Scientist: The target is an unannotated protein from an Actinomycetes bacterium, possibly a single domain of it: MLEKHYAPNCQVELVDSSQQALQRFDEISDQGLTAEIIDFQDDLEMYAKQLYARLRQADERKIHTVLAVMPSKGGLGDAIRDRLIKAAASN

The starting binder is a nanobody: QVQLQESGGGLEQAGDSLRLSCAASGLTYSLVAAGWFRQAPGKEREFVAYIRRSGDNTYYTNSVKGRFTISRDNAKNTVYLQMNSLKPEDTAVYYCARSYGNGAIDDPEGYDYWGQGTQVTVSS

Folding the sequences together gives this model.
């Protein structure tokens, strides 16, 4: 039995807060590299809905780093965190 | 909830100046960056300007360079577009939007929240 998953080519970096994401975005951008932030902590249904599309779009744009803000544990947040951990491990 | 609200549009004559404001509420406003887009009747929404939250990194579409200036006031959660030397070709609905990165600054798909728009009309 096969598990479905998406393995992006871009670096997926997990951060614990929007502020950490902003700090990392500034550092990466100051190096002349590209970055995109996925931050739907306040809208977990949107997060689940958009996560893989955002990763796919980042790959198409050849983004150097995707900064994904980890949602809190519990409920839908656990499923999103699992997806994020798998995406980050694939690169 | 995240909301962006544009204001400051109006009717101007060619050569005049106008300042648009975009006030943010909720968690959107200072995360990464902001942009302005515009849509003239019968045309697609087009990129106008982009500003990163930190630093002085700004980008403009060619037709507005030297005439328009994007700026922000993080204390007020507000982004501005100063529009000088207005031309009839600047007539459009102007939208502000929150960018989530620096890889698609001129593509609407690089923005996740949008305002309702404000009309700017420039007569010759």
């Amino acid at each position: 039995m096969l598990e479905k998953h998406y393995a992006p080519n871009c670096q997926v970096e997990l951060v614990d807060s929007s502020q950490q994401a902003l700090q990392r975005f500034d550092e990466i951008s100051d190096q002349g590299l590209t970055a995109e932030i996925i931050d739907f902590q306040d809208d977990l249904e949107m997060y689940a809905k958009q996560l893989y599309a955002r990763l796919r779009q980042a790959d198409e744009r050849k983004i150097h780093t995707v900064l994904a803000v980890m949602p809190s544990k519990g409920g839908l947040g656990d499923a999103i965190r699992d997806r994020l951990i798998k995406a980050a491990a694939s690169n | 909830q995240v909301q962006l609200q544009e204001s400051g549009g109006g009717l101007e004559q060619a050569g005049d100046s106008l300042r648009l404001s975009c006030a943010a509420s909720g968690l959107t406003y200072s995360l990464v960056a902001a942009g302005w887009f515009r849509q003239a009747p019968g045309k697609e929404r087009e990129f106008v300007a982009y500003i990163r939250r930190s630093g002085d990194n700004t980008y403009y579409t060619n037709s507005v360079k030297g005439r328009f200036t994007i700026s922000r006031d993080n204390a007020k959660n507000t982004v501005y577009l100063q529009m000088n030397s207005l031309k009839p070709e600047d007539t459009a609905v102007y939208y502000c939007a929150r960018s989530y990165g620096n890889g698609a600054i001129d593509d609407p798909e690089g923005y996740d929240y949008w305002g309702q728009g404000t009309q700017v009309t420039v007569s010759s």

How does it sit?

Colleague: All structures and outcomes here are computed predictions, with nothing measured. Numbering is sequential along each chain, not an antibody scheme. In CDR3, binder Tyr100 and Asn102 pair backbone to backbone with a target strand at Ile37 and Ala35. In CDR2, Arg52 and Arg53 form salt bridges with Asp30 and Asp26 on a target helix. In CDR1, Val32 rests against target Leu22, Phe25 and Ile37.

Scientist: Taking that as the reference, evaluate p.Leu31Arg/p.Tyr50Asp/p.Arg53Ser: better binder, worse, or equivalent?

Colleague: A far worse binder, by prediction, with no reliable placement on the target. Binder Leu31 and Tyr50 make little contact, whereas Arg53 meets target Leu22 and Asp26. Losing its positive charge and adding an acid near an acidic helix may be responsible, but the substitutions aren't separated.

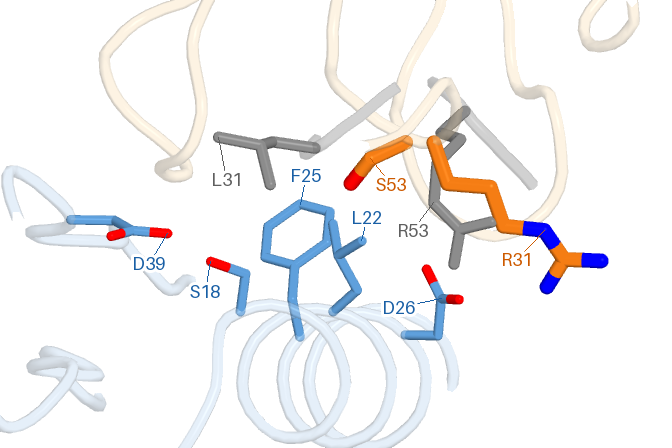
Substitutions p.Leu31Arg/p.Arg53Ser are overlaid on the earlier pose, old side chains gray and new orange, with target Leu22, Phe25 and Asp26 in blue. Each close-up shows one of several predicted models, with close polar atoms joined by dashes; the text follows the consensus of the predictions, so the two can differ.

Scientist: Does binding get worse or better with p.Ser30Ala/p.Asn102Ile/p.Tyr113Gly?

Colleague: Much worse, the prediction says, again without a dependable pose. Binder Ser30 and Tyr113 only graze the target, while Asn102 hydrogen-bonds to target Ser29 and the backbone of Leu33 and Ala35. Isoleucine's side chain cannot do that, making it the likeliest culprit of the three.

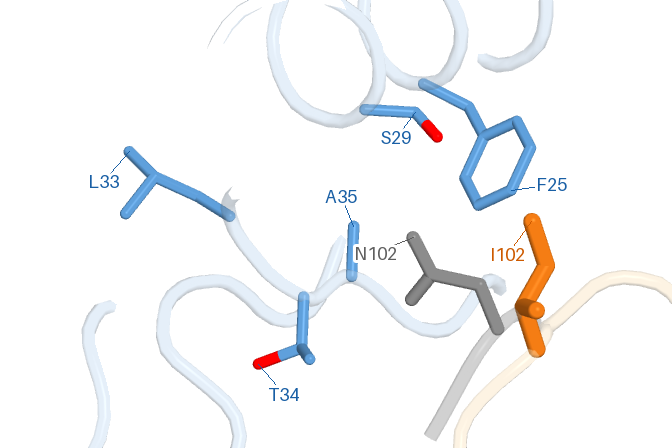
Substitution p.Asn102Ile is overlaid on the earlier pose near target Ser29, Leu33 and Ala35.

Scientist: Would p.Tyr100Trp hurt how the binder sticks?

Colleague: Yes, it's predicted to hurt. Tryptophan still lies against target Glu36 and Arg54 and keeps the backbone pairing, but lacks tyrosine's hydrogen bond to target Arg61. The larger ring may also fit less well.

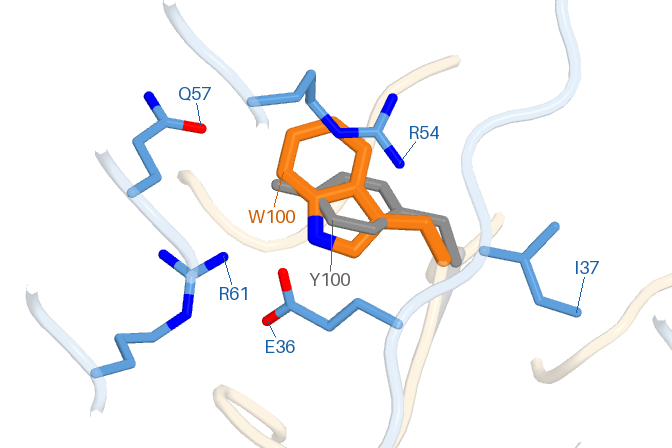
Substitution p.Tyr100Trp appears with target Glu36, Arg54 and Arg61.

Scientist: How's binding affected by p.Gly101Ser?

Colleague: Positively, in the model, and this becomes the reference. The CDR3 glycine only brushes the target; serine presses against target Glu36 and hydrogen-bonds to it. A small hydroxyl donor plausibly suits that acid. The gain comes even though binder Tyr100 loses its bond to target Arg61.

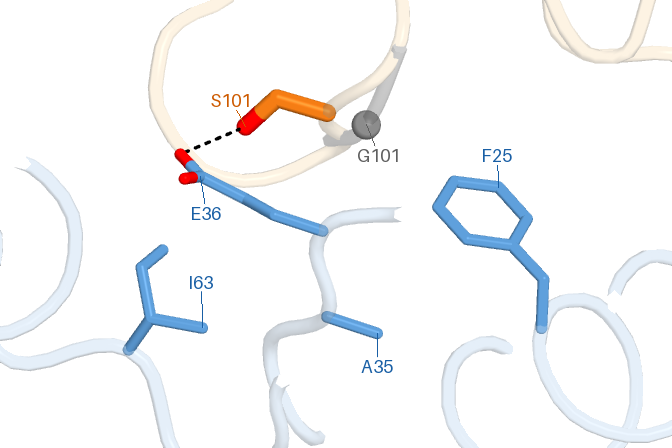
Substitution p.Gly101Ser appears with target Phe25, Ala35 and Glu36.

Scientist: Could p.Tyr100Trp/p.Gly103Ala/p.Glu109Tyr boost affinity?

Colleague: No, it's expected to reduce binding. Within CDR3, tryptophan retains tyrosine's contacts, Ala103 meets target Thr34, and position 109 trades a backbone hydrogen bond to target Arg61 for packing against it. Binder Ala104 loses touch with that arginine. This trial alone can't assign the blame.

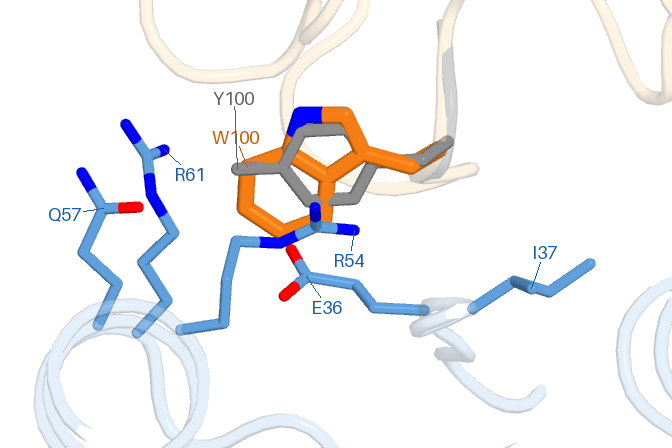
Substitution p.Tyr100Trp is shown beside target Glu36, Ile37 and Arg54.

Scientist: Following p.Ala104Pro, how does the binder compare with the reference?

Colleague: It's predicted to bind worse. Both residues lean on target Arg61, so the contacts don't explain it. Proline may constrain the CDR3 backbone unfavorably.

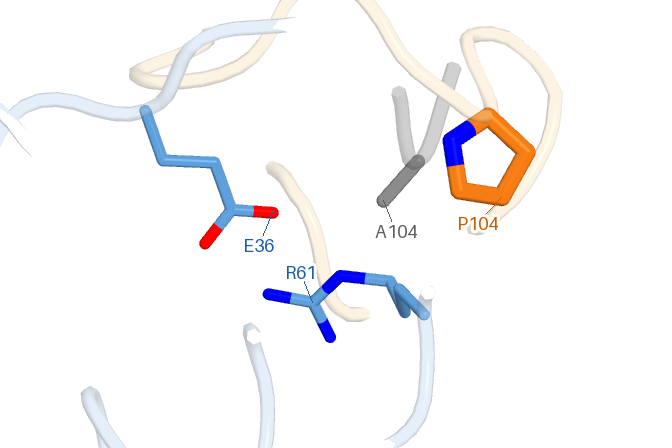
Substitution p.Ala104Pro is shown beside target Glu36 and Arg61.

Scientist: Evaluate p.Gly103Ala alone: better, worse, or equivalent?

Colleague: A better binder, as computed, and the new reference. Where glycine makes only glancing contact, alanine settles against target Thr34, and binder Asn102 gains packing against target Ala35. The methyl may fill a small gap or steady the loop. Its companions apparently mask this benefit in the earlier combination.

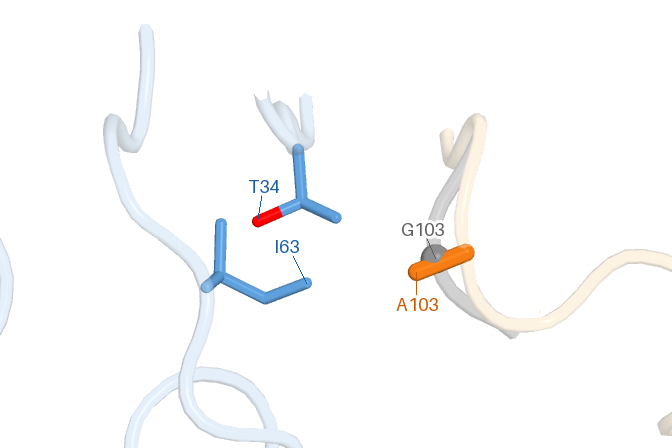
Substitution p.Gly103Ala appears with target Thr34 and Ile63.

Scientist: On this reference, does binding get worse or better with p.Tyr100Trp?

Colleague: Worse, according to the prediction. Here tyrosine hydrogen-bonds to target Gln57 and Arg61. Tryptophan gives up those bonds, and its extra bulk finds no new partner.

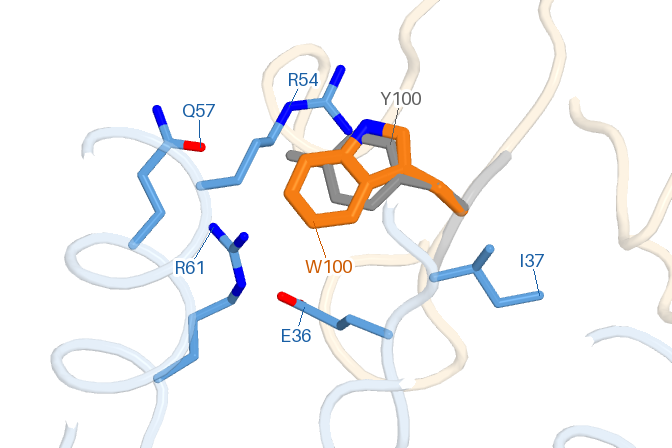
Substitution p.Tyr100Trp appears with target Arg54, Gln57 and Arg61.

Scientist: Would p.Asn102Asp hurt binding?

Colleague: Yes, it's predicted to hurt badly. Aspartate preserves most contacts but drops the hydrogen bond to the backbone of target Leu33. Binder Val32 also parts from target Phe25 and Ile37. Asparagine's amide can donate to a backbone carbonyl and aspartate cannot, which suggests that matching the shape isn't enough.

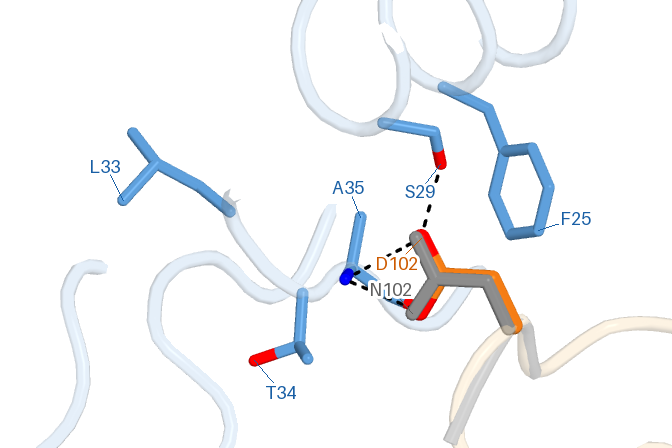
Substitution p.Asn102Asp is drawn with target Phe25, Leu33 and Ala35.

Scientist: How's binding affected by p.Asn102Ser?

Colleague: Very negatively, in the model. Serine stays bonded to target Ala35, but loses the bonds to target Ser29 and Leu33 and the packing against Thr34 and Ala35. It is probably too short to link helix and strand as asparagine does.

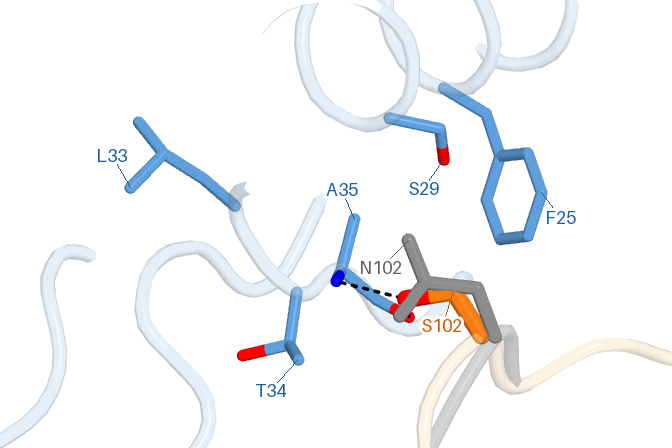
Substitution p.Asn102Ser is drawn with target Ser29, Leu33 and Thr34.

Scientist: Could p.Tyr100Gln strengthen binding?

Colleague: No, it's expected to weaken it. Glutamine keeps the backbone pairing and rests on target Ile37, but abandons target Glu36, Arg54, Gln57 and Arg61. Binder Ser101 also loses its bond to target Glu36. A flexible amide seems a poor replacement for the ring's flat surface.

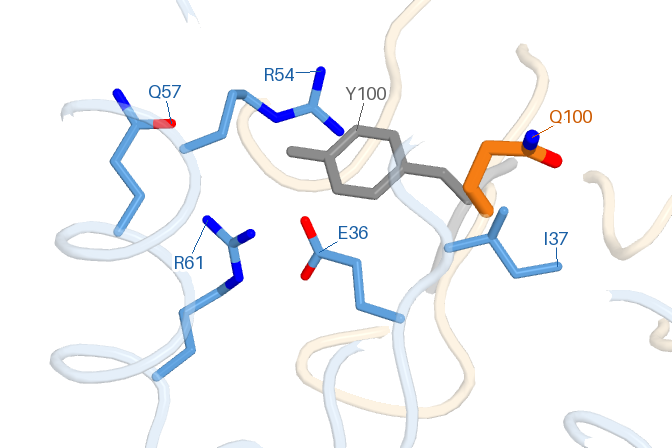
Substitution p.Tyr100Gln appears with target Glu36, Ile37 and Arg54.

Scientist: Following p.Leu27Ser/p.Tyr29Val/p.Arg53Met, how does the binder compare?

Colleague: It's predicted to bind better, and all three substitutions enter the reference. In CDR1, Ser27 just grazes target Gln41, while Val29 keeps tyrosine's contact with target Ser18 but not those with Leu22 and Asp39. Binder Met53 gives up the salt bridge and has no lasting partner. However, binder Ser30 now nestles against target Ile37 and Asp39, hydrogen-bonding to the latter. That closer seating may outweigh the losses, though no single substitution can be credited.

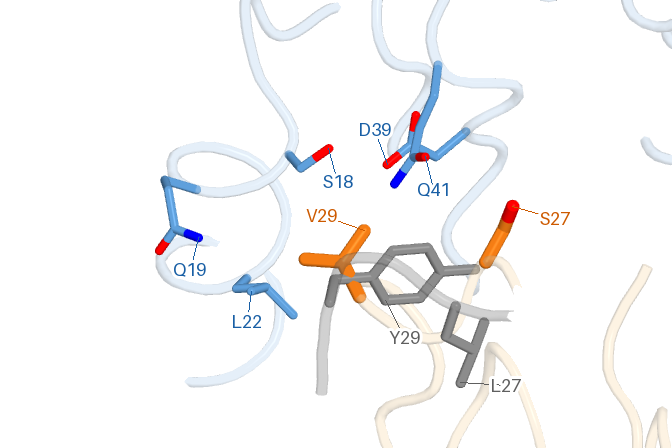
Substitutions p.Leu27Ser/p.Tyr29Val appear near target Ser18, Asp39 and Gln41, with the old binder overlaid on the new pose.

Scientist: Evaluate p.Ala33His: better, worse, or equivalent?

Colleague: A worse binder, by prediction. This CDR1 alanine has no stable contact, while histidine reaches target Leu22 and Phe25 and bonds to Asp26. But the pose shifts, and binder Val29 loses target Ser18 while Ser30 loses its bond to target Asp39. The new contacts seem not to repay that disruption.

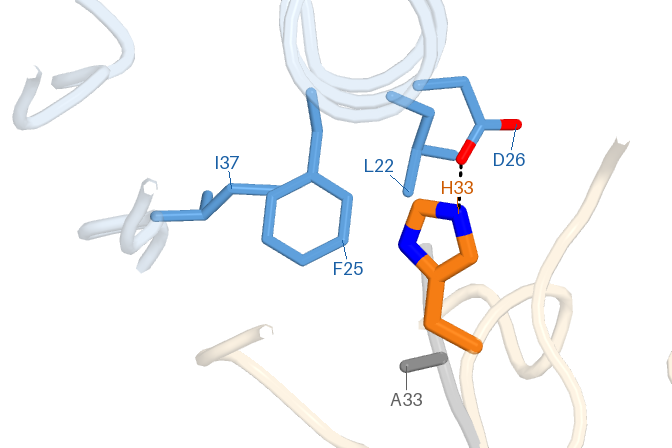
Substitution p.Ala33His appears near target Leu22, Phe25 and Asp26, with the old binder overlaid on the new pose.

Scientist: Does binding now get worse or better with p.Tyr100Trp?

Colleague: Far worse, as modelled. Tyrosine has no side-chain hydrogen bond to lose here, and tryptophan even adds contact with target Glu36. Yet binder Ser30 loses packing against target Asp39, and binder Asp112 loses its bond to target Gln57. I infer that the larger ring unsettles its surroundings.

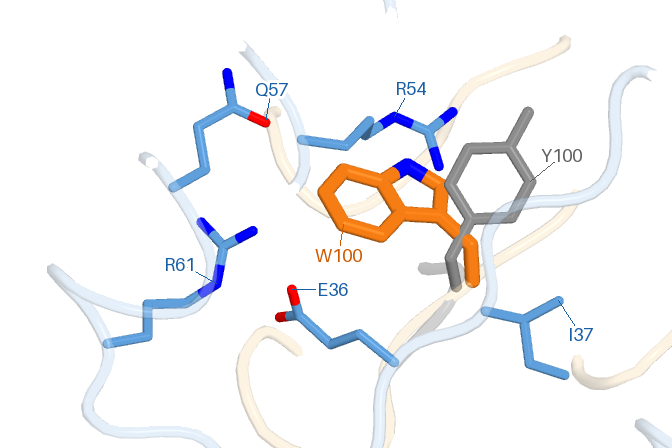
Substitution p.Tyr100Trp is shown with target Glu36, Arg54 and Gln57.

Scientist: Would p.Thr28Ile hurt how it sticks?

Colleague: No, no real effect is predicted, and the reference stays. Neither side chain at this CDR1 position keeps in contact with the target.

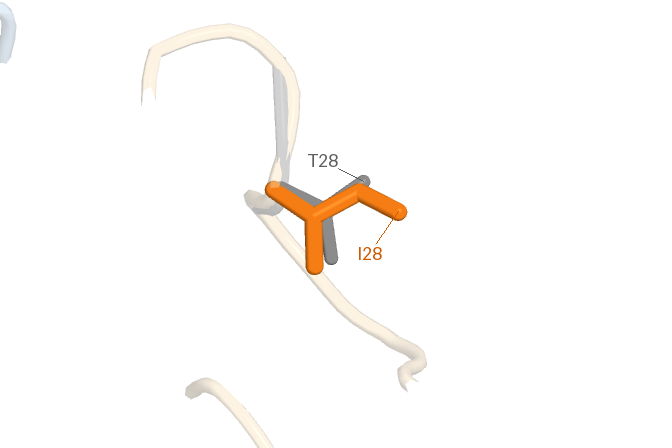
Substitution p.Thr28Ile is shown with no target residue near enough to draw.

Scientist: How's binding affected by p.Ser30Pro?

Colleague: Very negatively, by prediction, leaving no trustworthy pose. Serine touches target Ile37 and hydrogen-bonds to target Asp39. Proline has neither a hydroxyl nor a backbone NH to donate, and might also distort CDR1.

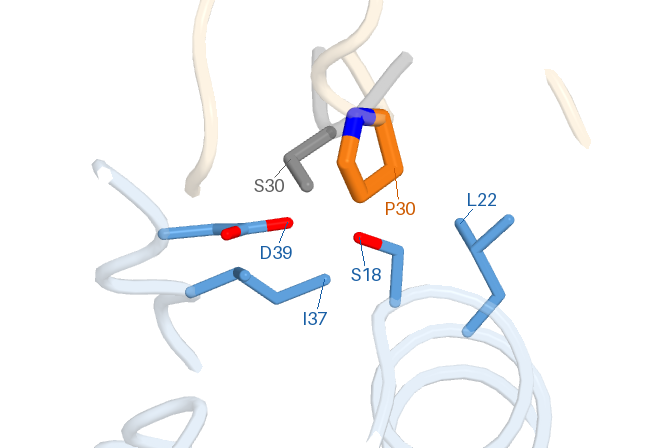
Substitution p.Ser30Pro is drawn with target Ile37 and Asp39.

Scientist: Could p.Tyr100Lys boost affinity?

Colleague: No, it's expected to reduce binding sharply. Lysine keeps the strand pairing, lies on target Ile37 and bonds to the backbone of target Asp39, but leaves target Arg54. A positive chain probably suits that arginine much less than an aromatic ring does.

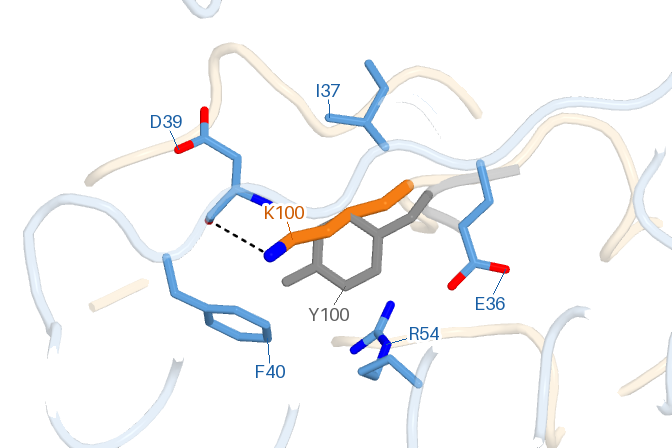
Substitution p.Tyr100Lys is drawn with target Ile37, Asp39 and Arg54.

Scientist: Which design is best overall?

Colleague: The one carrying p.Leu27Ser/p.Tyr29Val/p.Arg53Met/p.Gly101Ser/p.Gly103Ala. It is predicted to bind far better than the start, with a confidently modelled interface.

Its sequence is: QVQLQESGGGLEQAGDSLRLSCAASGSTVSLVAAGWFRQAPGKEREFVAYIRMSGDNTYYTNSVKGRFTISRDNAKNTVYLQMNSLKPEDTAVYYCARSYSNAAIDDPEGYDYWGQGTQVTVSS

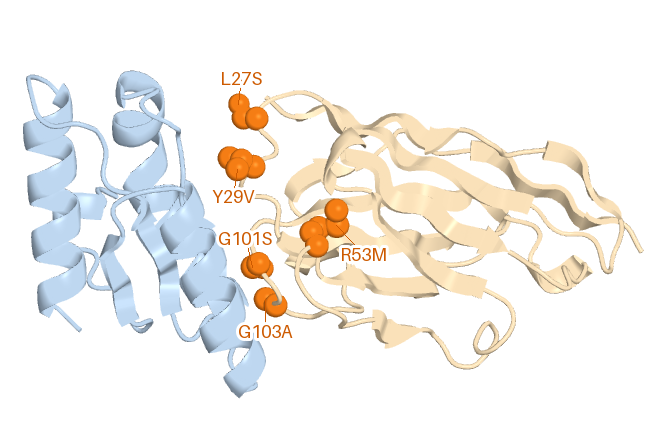
The whole final complex has the target pale blue, the binder pale orange, and side chains differing from the start as orange spheres.

Scientist: What does this target want from a binder?

Colleague: The predictions favor a CDR3 paired with the target strand at Ala35 and Ile37. Binder position 100 prefers tyrosine's ring against target Arg54, and position 102 prefers asparagine's neutral amide, reaching target Ser29 and the Leu33 backbone. Beside them, small side chains beat glycine: Ser101 against target Glu36, and Ala103 near target Thr34 and Ile63.

The favored design also holds target Asp26 and Asp30 through binder Arg52, helped at Asp26 by Ser54, and pairs binder Asp112 with target Arg61. In CDR1, hydrophobic Val32 covers target Phe25 and Ile37, and small, polar Ser30 bonds to target Asp39.

In the binder, the predictions disfavor tryptophan, glutamine or lysine at 100, acidic or shorter replacements at 102, proline at 30 or 104, and histidine at 33, which gains contacts at the cost of the existing fit.